A minibinder against a Myxococcales DUF4157 protein

The surface covered by this binder was largely hydrophobic, built from helices and loops, with short strands alongside and several arginines among the nonpolar side chains. It belonged to a DUF4157 domain-containing protein from a Myxococcales bacterium. All structures and binding outcomes here were computed predictions, and none was measured in an experiment.

Target sequence: MRHYTTHDVDELESRLRAELPGFRIAYKDESRFQRAIAAFVRPFNRRYLSDYTTVLGRTVWMPSRDWRTRQSPYALIALLRHEAVHLRDMRRFPLIFPITYALLLPAGLTMRAVWEARAYRESMKVEVEATGAVATATLDALVRRFAGPEYLFMWAAPRAVRRHFERVAAEVLAEVEQEGRD

Starting binder, with 91 residues and four helices: MSVDEFLDKFIEKLKERLDEAYKNLPEKLRDDFPEFVRLLIAAFGHDEDDDESEEEGVRIVERLAEIFRAHPKEIVSILTKIVLDTMREVA

A model of the two together, with the target as the first chain:
């Protein structure tokens, strides 16, 4: 397993700032804007301020500085690589991303699943880079997320969800193996 | 069709469907629905750099919430139809 350090996190942040002009990390507990969002979404998500990172504009919003200090360097790298996919998608699709990501209805939940599956592919890539594999526990967690109540049952077919992410894992393994030969 | 190709076609059709929806809004939503869509896009793209931009972000979200609370079923219904119809046309 690769050992990630705070230096590796700093390097990733520098690369993201270079790729995505205006990229920054900010903290929800320091923002009246974030508290206003939390009030609005409270009927749907009471843990918005405490449990979730959120991408808005060019900013990755973490719950708090204290929350960040509890994350390992590996966890921060996986998180930032995941959220960078959303930053890129929102920059490329500034109309459809907000409309389709925000909806809680079946059509919007399906499109939200598309956006999230793209980001979780990157999370798998980080896992393979670190450990050489995608763990069975990772696939189990993704099935629970996409087919379960955490994502409002966005994908109601657990076996189809598993097959999809198994294909993604195989693609990621091949991709990382190829990059290692270069 | 690639995911990127699908998304590009989706955005073209979504714009058309949104324009059509704006022309056919009930009178009570004529101003509020387009404003809701604009504010939703603005909230997702909002950058908070200083106190002025923080205040602007709060205003965007408070106005979004106000419009939503006045017309929750109608806004959800119209947006859902737009997204579903777009998905059927592109799929």
């Amino acid at each position: 397993m690769r050992h990630y350090t705070t230096h590796d996190v700093d390097e990733l942040e520098s690369r993201l700032r270079a790729e995505l002009p205006g990229f920054r990390i900010a903290y929800k507990d320091e923002s009246r804007f974030q508290r206003a969002i939390a009030a609005f979404v409270r009927p749907f998500n009471r843990r918005y301020l405490s449990d979730y990172t959120t991408v808005l504009g060019r900013t990755v919003w973490m719950p708090s500085r204290d929350w960040r200090t509890r994350q390992s360097p590996y966890a921060l790298i996986a998180l930032l690589r995941h959220e960078a996919v959303h930053l890129r998608d929102m920059r490329r699709f500034p109309l459809i991303f907000p409309i389709t990501y925000a909806l809680l209805l079946p059509a919007g939940l399906t499109m939200r699943a598309v956006w999230e599956a793209r980001a979780y592919r990157e999370s798998m890539k980080v896992e393979v880079e670190a450990t050489g594999a995608v763990a069975t526990a990772t696939l189990d967690a993704l099935v629970r997320r996409f087919a379960g109540p955490e994502y409002l049952f966005m994908w109601a077919a657990p076996r189809a969800v598993r097959r999809h992410f198994e294909r993604v894992a195989a693609e990621v393994l091949a991709e990382v193996e190829q990059e290692g030969r270069d | 069709m690639s995911v990127d190709e699908f998304l590009d076609k989706f955005i073209e059709k979504l714009k058309e469907r949104l324009d059509e929806a704006y022309k056919n809004l009930p009178e009570k939503l004529r101003d509020d629905f387009p404003e809701f869509v604009r504010l939703l896009i603005a909230a997702f793209g909002h950058d908070e750099d200083d106190d002025e931009s923080e205040e602007e972000g709060v205003r965007i979200v408070e106005r979004l919430a106000e419009i939503f609370r006045a017309h929750p079923k109608e806004i959800v219904s119209i947006l859902t139809k737009i997204v579903l119809d777009t998905m059927r046309e592109v799929a």

The mutants formed a ranked series. Each was made from, and compared with, the best design so far, called the reference. Mutations always refer to the binder.

The first mutant combined F6→A, H46→F and V58→E. On the target, F6 of helix 1 had touched M111, loop residue H46 had touched F33, and V58 of helix 3 had touched R32. With these mutations in place, the binder was predicted to underperform the reference. A6 lost steady contact, F46 still met target F33, and E58 formed a salt bridge with target R32. Losing the ring at position 6 may have cost more than the new charge pair returned.

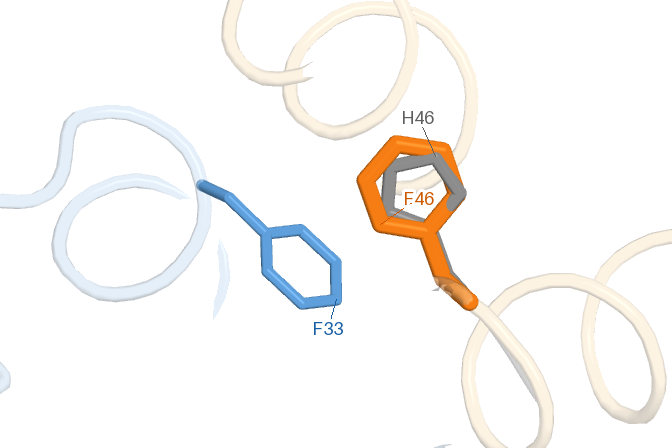
H46→F beside target F33, with the old side chain gray, the new one orange and the target blue. Only one of the repeated predictions is pictured each time, with dashes for its possible hydrogen bonds; only those that persist from model to model count as bonds in the text.

Next came I11→W and D47→N. In helix 1, I11 had rested on target L95 and I96, while loop residue D47 had touched target G57 and paired with R58. With both mutations, the modelled binder held the target about as firmly as before. W11 additionally reached target F93 and P94. N47 lost the salt bridge but kept a hydrogen bond to the target R58 backbone, suggesting that the charge was dispensable.

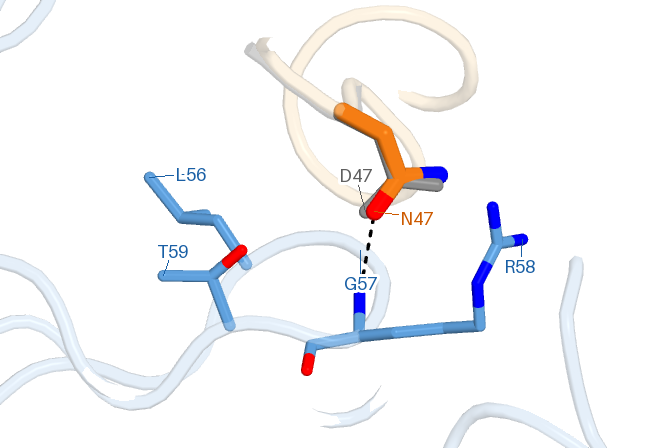
D47→N near target G57, R58 and T59.

L40→R, E48→L and V61→M followed. L40 in helix 2 had contacted target P98, I99 and A102; E48 in the loop, target R24, S31 and W61; and V61 in helix 3, target F33, A36 and I37. Once these were introduced, the predicted interaction persisted largely unaltered. R40 traded its packing for a hydrogen bond to the target P98 backbone, L48 exchanged target S31 for F33, and M61 reached target F40. Gains and losses may have balanced.

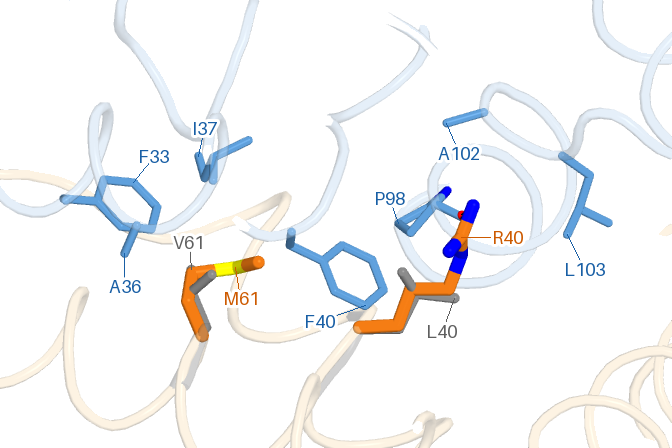
V61→M and L40→R with target F33, I37, F40, P98 and A102.

D8→E lengthened an acid paired with target R92, and M87→G removed a helix 4 side chain lying against target A107 and T110. The binder carrying both roughly matched the reference in predicted binding. E8 kept the salt bridge, whereas G87 made no lasting contact, so the methionine apparently contributed little in this background.

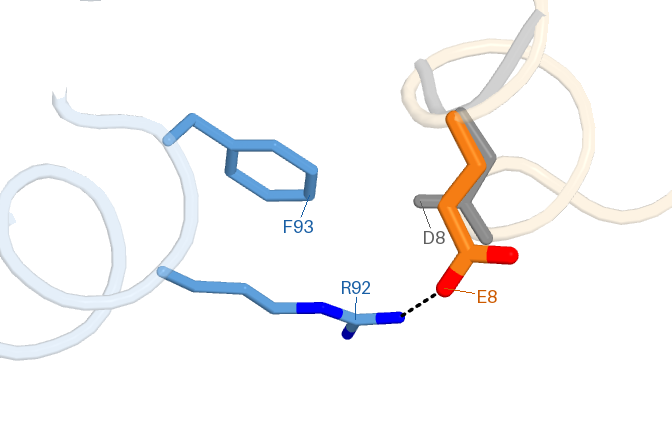
D8→E near target R92 and F93.

D4→E was then paired with H46→F. D4 in helix 1 had bridged target R92 and R118, and H46 had leaned on target F33. With these in place, computed binding was about the same as for the reference. Both salt bridges and the ring contact survived, so exchanging acid for acid and ring for ring seemed tolerable.

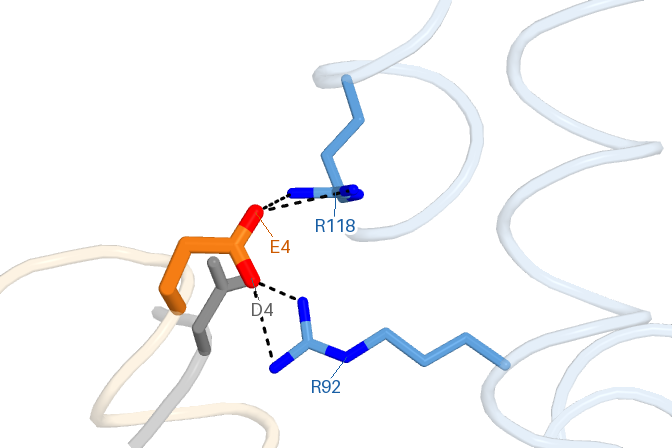
D4→E with target R92 and R118.

Another mutant carried K15→R and F44→G. K15 in helix 1 had touched target L95, and F44 in helix 2 had sat among target L56, M90, F97, P98, Y101 and A102. With these mutations, the binder was predicted to hold the target about as firmly. R15 still touched target L95, while G44 retained only the backbone hydrogen bond to target G57. Small gains appeared elsewhere, but the contacts did not really explain why so much packing could be spared.

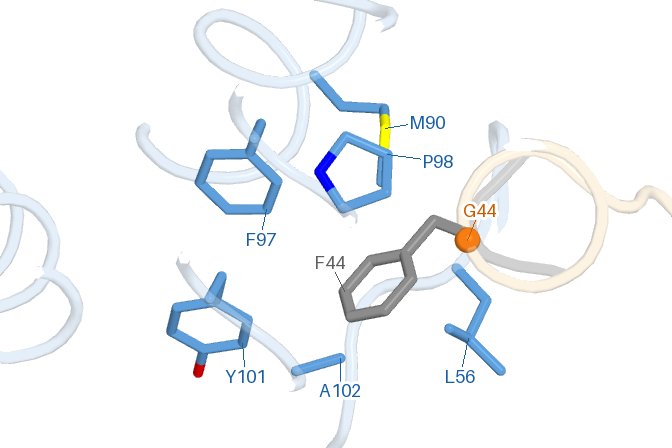
F44→G among target L56, M90, F97, P98, Y101 and A102.

D4→E, L14→F and E48→D came together. D4 had paired with target R92 and R118, L14 in helix 1 had touched only target I96, and E48 had met target R24, S31 and W61. Once these were introduced, the predicted interaction strengthened, and this mutant became the reference. E4 kept its salt bridges, D48 added target F33, and F14 spread across target L95, I96 and I99. Fuller coverage of that aliphatic patch by the larger ring was a plausible cause, although no mutant isolated it.

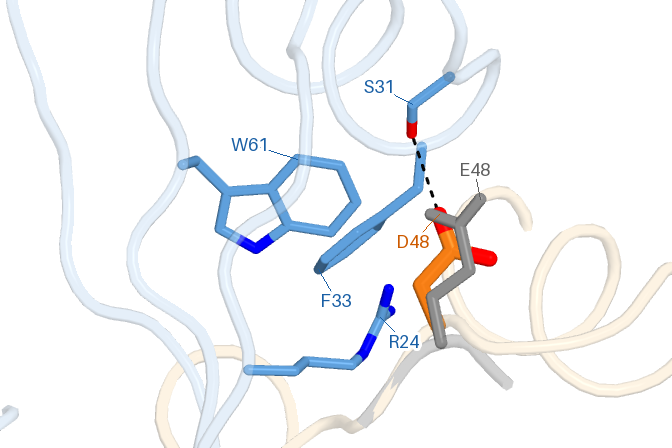
E48→D with target R24, S31, F33 and W61.

I41→R and G45→P altered helix 2, alongside V61→L. I41 had lain against target L95 and P98, G45 had grazed target G57, and V61 had met target F33, A36 and I37. The binder carrying all three fell far below the reference in predicted binding. R41 and P45 only brushed the target, and L61 lost target A36. A charge facing a nonpolar patch and a proline in a helix were both likely liabilities.

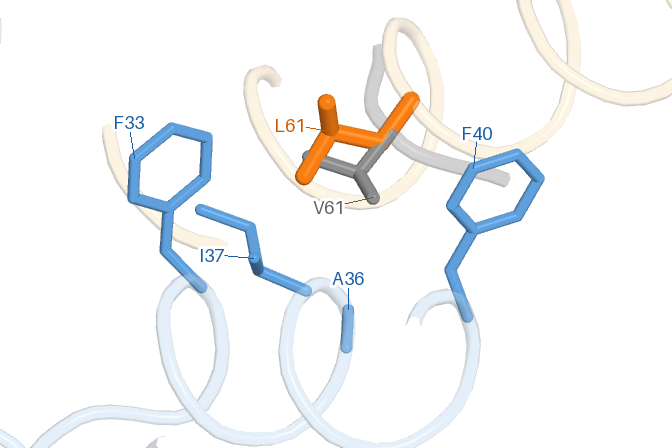
V61→L with target F33, A36, I37 and F40.

K15→Q and D49→Y replaced a lysine touching target L95 and a loop aspartate just within reach of target R24. With these in place, predicted binding was about equal to that of the reference. Q15 preserved its contact, and Y49 lay against target R24 and hydrogen-bonded to the G22 backbone. These added loop contacts apparently brought little.

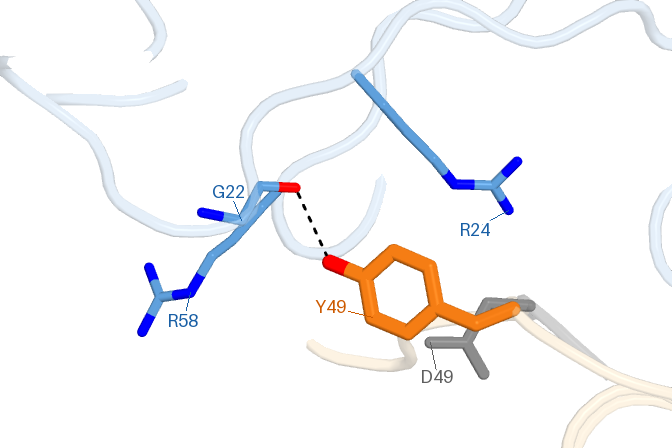
D49→Y near target G22, R24 and R58.

L18→I and H46→S were next. L18 in helix 1 had skimmed target L95, and H46 had rested on target F33. With this pair in place, the modelled binder underperformed the reference. I18 had no stable contact, while S46 still reached target F33. Serine may have covered that ring less well, or the beta-branched isoleucine may have suited its helix poorly.

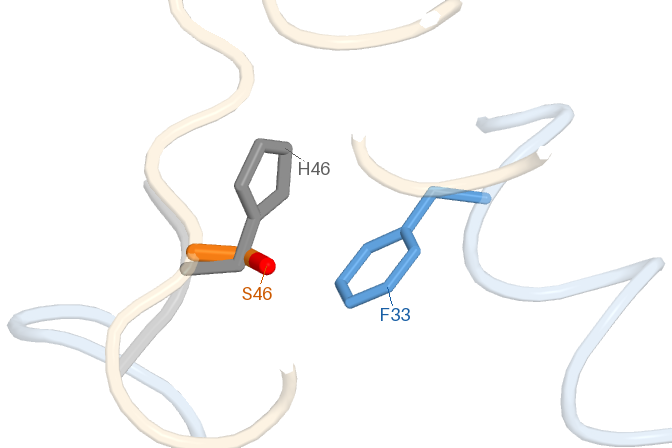
H46→S beside target F33.

D48→A and V76→T changed residues that had touched target R24, S31, F33 and W61 and, from helix 4, target L105, respectively. With both, the binder was expected to hold the target about as firmly. T76 kept its contact. A48 lost the hydrogen bond to target S31 but retained the aromatic neighbors and its backbone bond to target R24, suggesting that this position needed no acid.

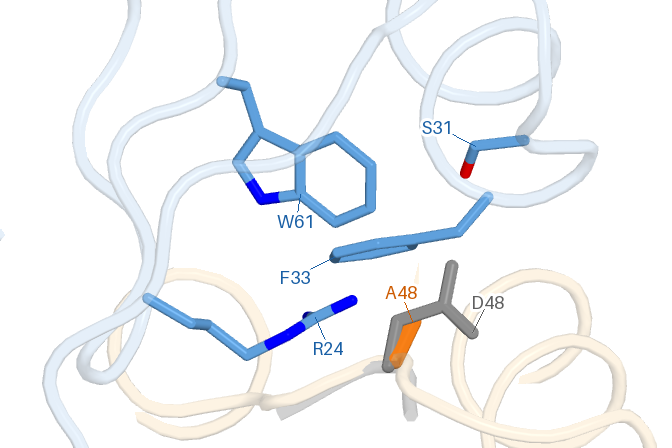
D48→A with target R24, S31, F33 and W61.

L7→W, F44→M and D47→L were combined. L7 in helix 1 had touched target F93, W115 and R118, F44 had occupied the pocket around target M90 and P98, and D47 had bonded to target R58. Once these were introduced, the predicted interaction weakened greatly, and the binder shifted position. W7 reached target I96 and V114, M44 moved onto target L95, P98 and I99 without its backbone bond, and L47 took over part of the pocket. The new hydrophobic pattern may have encouraged a poorer placement.

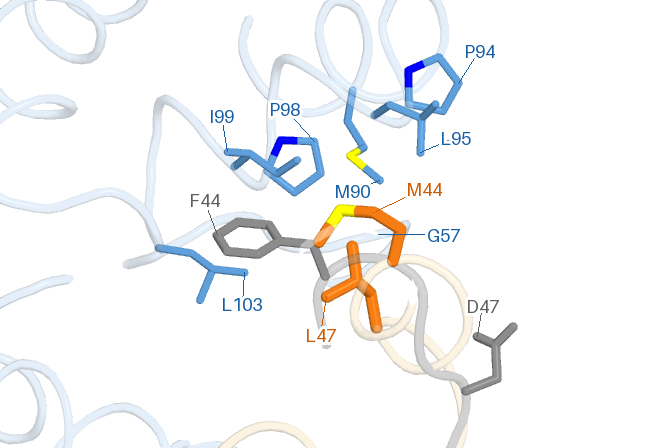
F44→M and D47→L near target G57, M90, L95 and P98, with the old binder laid onto the new pose.

D48→E was tried with V83→E. D48 had met target R24, S31, F33 and W61, while V83 in helix 4 had only grazed target T100, L103, A107 and M111. The binder carrying both outperformed the reference in predicted binding and replaced it. E48, the starting residue again, gave up target F33. E83 lay along target T100, L103, L105 and M111 and hydrogen-bonded to the M111 backbone. Glutamate's reach probably helped, since its methylenes can pack while its tip accepts a hydrogen bond, but it was not tested alone.

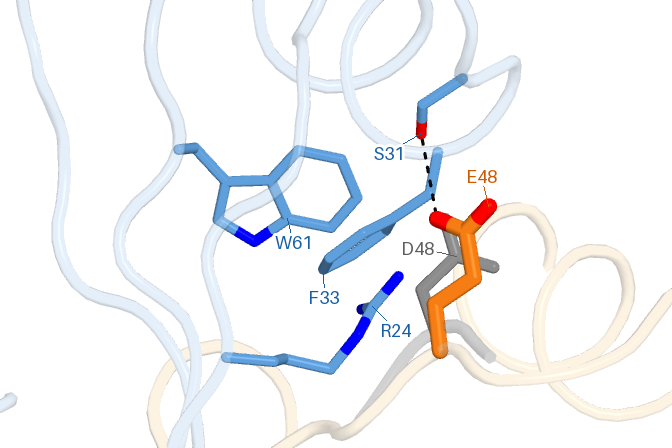
D48→E with target R24, S31, F33 and W61.

H46→L and M87→F followed. H46 had touched target F33, and M87 had by then settled against target L109, T110 and M111. With these in place, computed binding was weaker than for the reference. L46 kept its partner, F87 lost target L109, and binder L40 and I41 lost target P98. A rigid ring may have fitted the target loop less well than methionine, or leucine may have been a poor substitute for histidine.

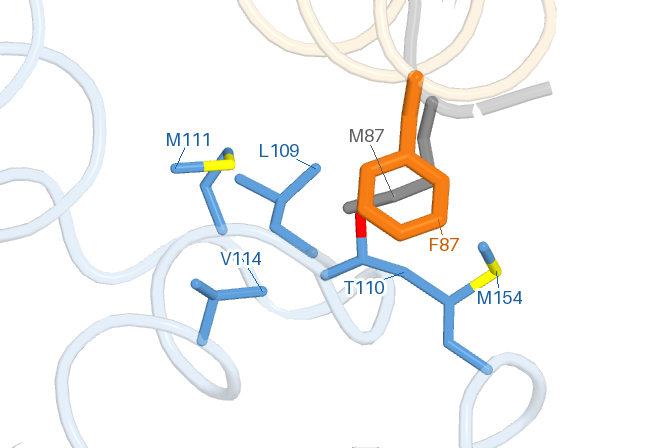
M87→F near target L109, T110, M111 and V114.

F14→N and E54→P replaced the ring lying on target I96, I99 and T100 and a helix 3 glutamate bonded to the target R32 backbone. With these mutations, the modelled binder held the target less firmly. N14 touched only target I96, and P54 lost the hydrogen bond. Either a polar amide on a hydrophobic patch or the helical proline could have been responsible.

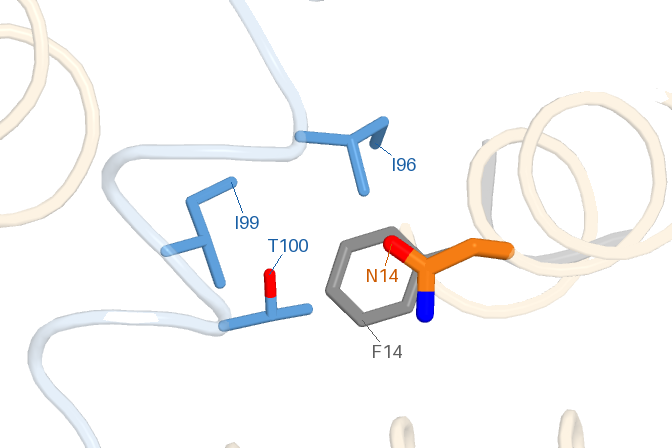
F14→N with target I96, I99 and T100.

L7→I came with E83→T. L7 had contacted target F93, W115 and R118, and E83 had contacted target T100, L103, L105 and M111. Once these were introduced, the predicted interaction weakened. I7 kept the same partners, but T83 reached only target A107 and lacked the hydrogen bond. This fitted a need for length at position 83, without excluding a cost at position 7.

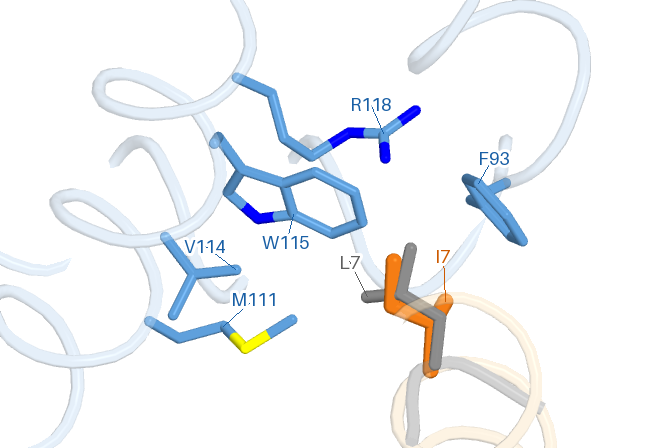
L7→I near target F93, W115 and R118.

D8→E, F44→Y and H46→L were made together. In this reference D8 had lacked a steady partner, F44 had filled its pocket, and H46 had met target F33. The binder carrying them underperformed the reference in predicted binding. E8 remained unengaged, L46 kept its contact, and Y44 lost target F97 and Y101. A hydroxyl may have suited the nonpolar pocket poorly, although H46→L had also appeared in an earlier lower-ranked mutant.

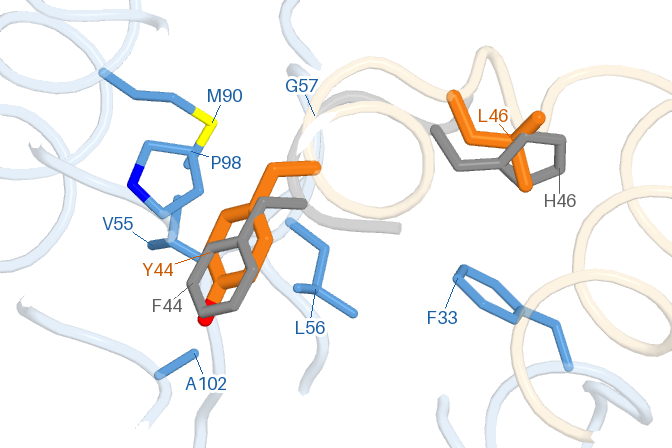
F44→Y and H46→L with target F33, L56, M90, P98 and A102.

I11→S and E48→A shortened two side chains. I11 had touched target F93 and I96, and E48 had met target R24, S31 and W61. With both in place, predicted binding was stronger than for the reference, and both were kept. S11 retained its partners, and A48 exchanged target S31 for F33. Binder E54 now hydrogen-bonded to target S31, and binder D47 to target T59. The loop may have settled better, but alanine at 48 had brought no gain in an earlier combination, and the contacts suggested no benefit from serine, so the cause remained uncertain.

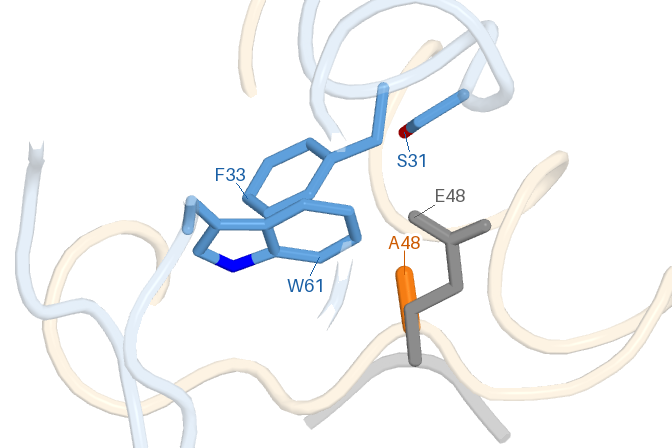
E48→A with target S31, F33 and W61.

This mutant was the best overall and ranked far above the start in predicted binding. It carried D4→E, I11→S, L14→F, E48→A and V83→E.

Final sequence: MSVEEFLDKFSEKFKERLDEAYKNLPEKLRDDFPEFVRLLIAAFGHDADDDESEEEGVRIVERLAEIFRAHPKEIVSILTKIELDTMREVA

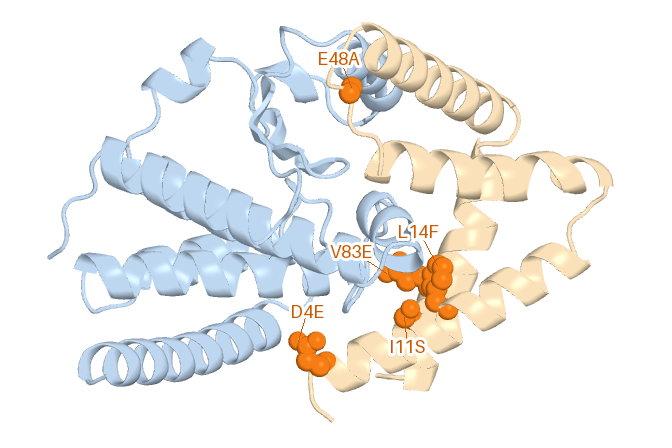
The final complex, with the target pale blue, the binder pale orange and side chains that differ from the start as orange spheres.

Taken together, and allowing that mutations always came in groups, the predictions favored an aromatic ring at binder position 14 over target I96 and I99, and a glutamate at 83 long enough to reach the target M111 backbone. The favored designs also kept an acid at 4 for target R92 and R118, hydrophobic residues at 6, 7 and 41, and a glutamate at 54 for the target R32 backbone. Phenylalanine at 44 made broad contacts, although glycine was tolerated there. In the loop, the predictions favored histidine or phenylalanine at 46 and aspartate or asparagine at 47, while position 48 bonded through its backbone and accepted varied side chains. They argued against proline in the contacting helices, charge at 41, small polar residues at 14 or 83, and wholesale hydrophobic replacement at 7, 44 and 47.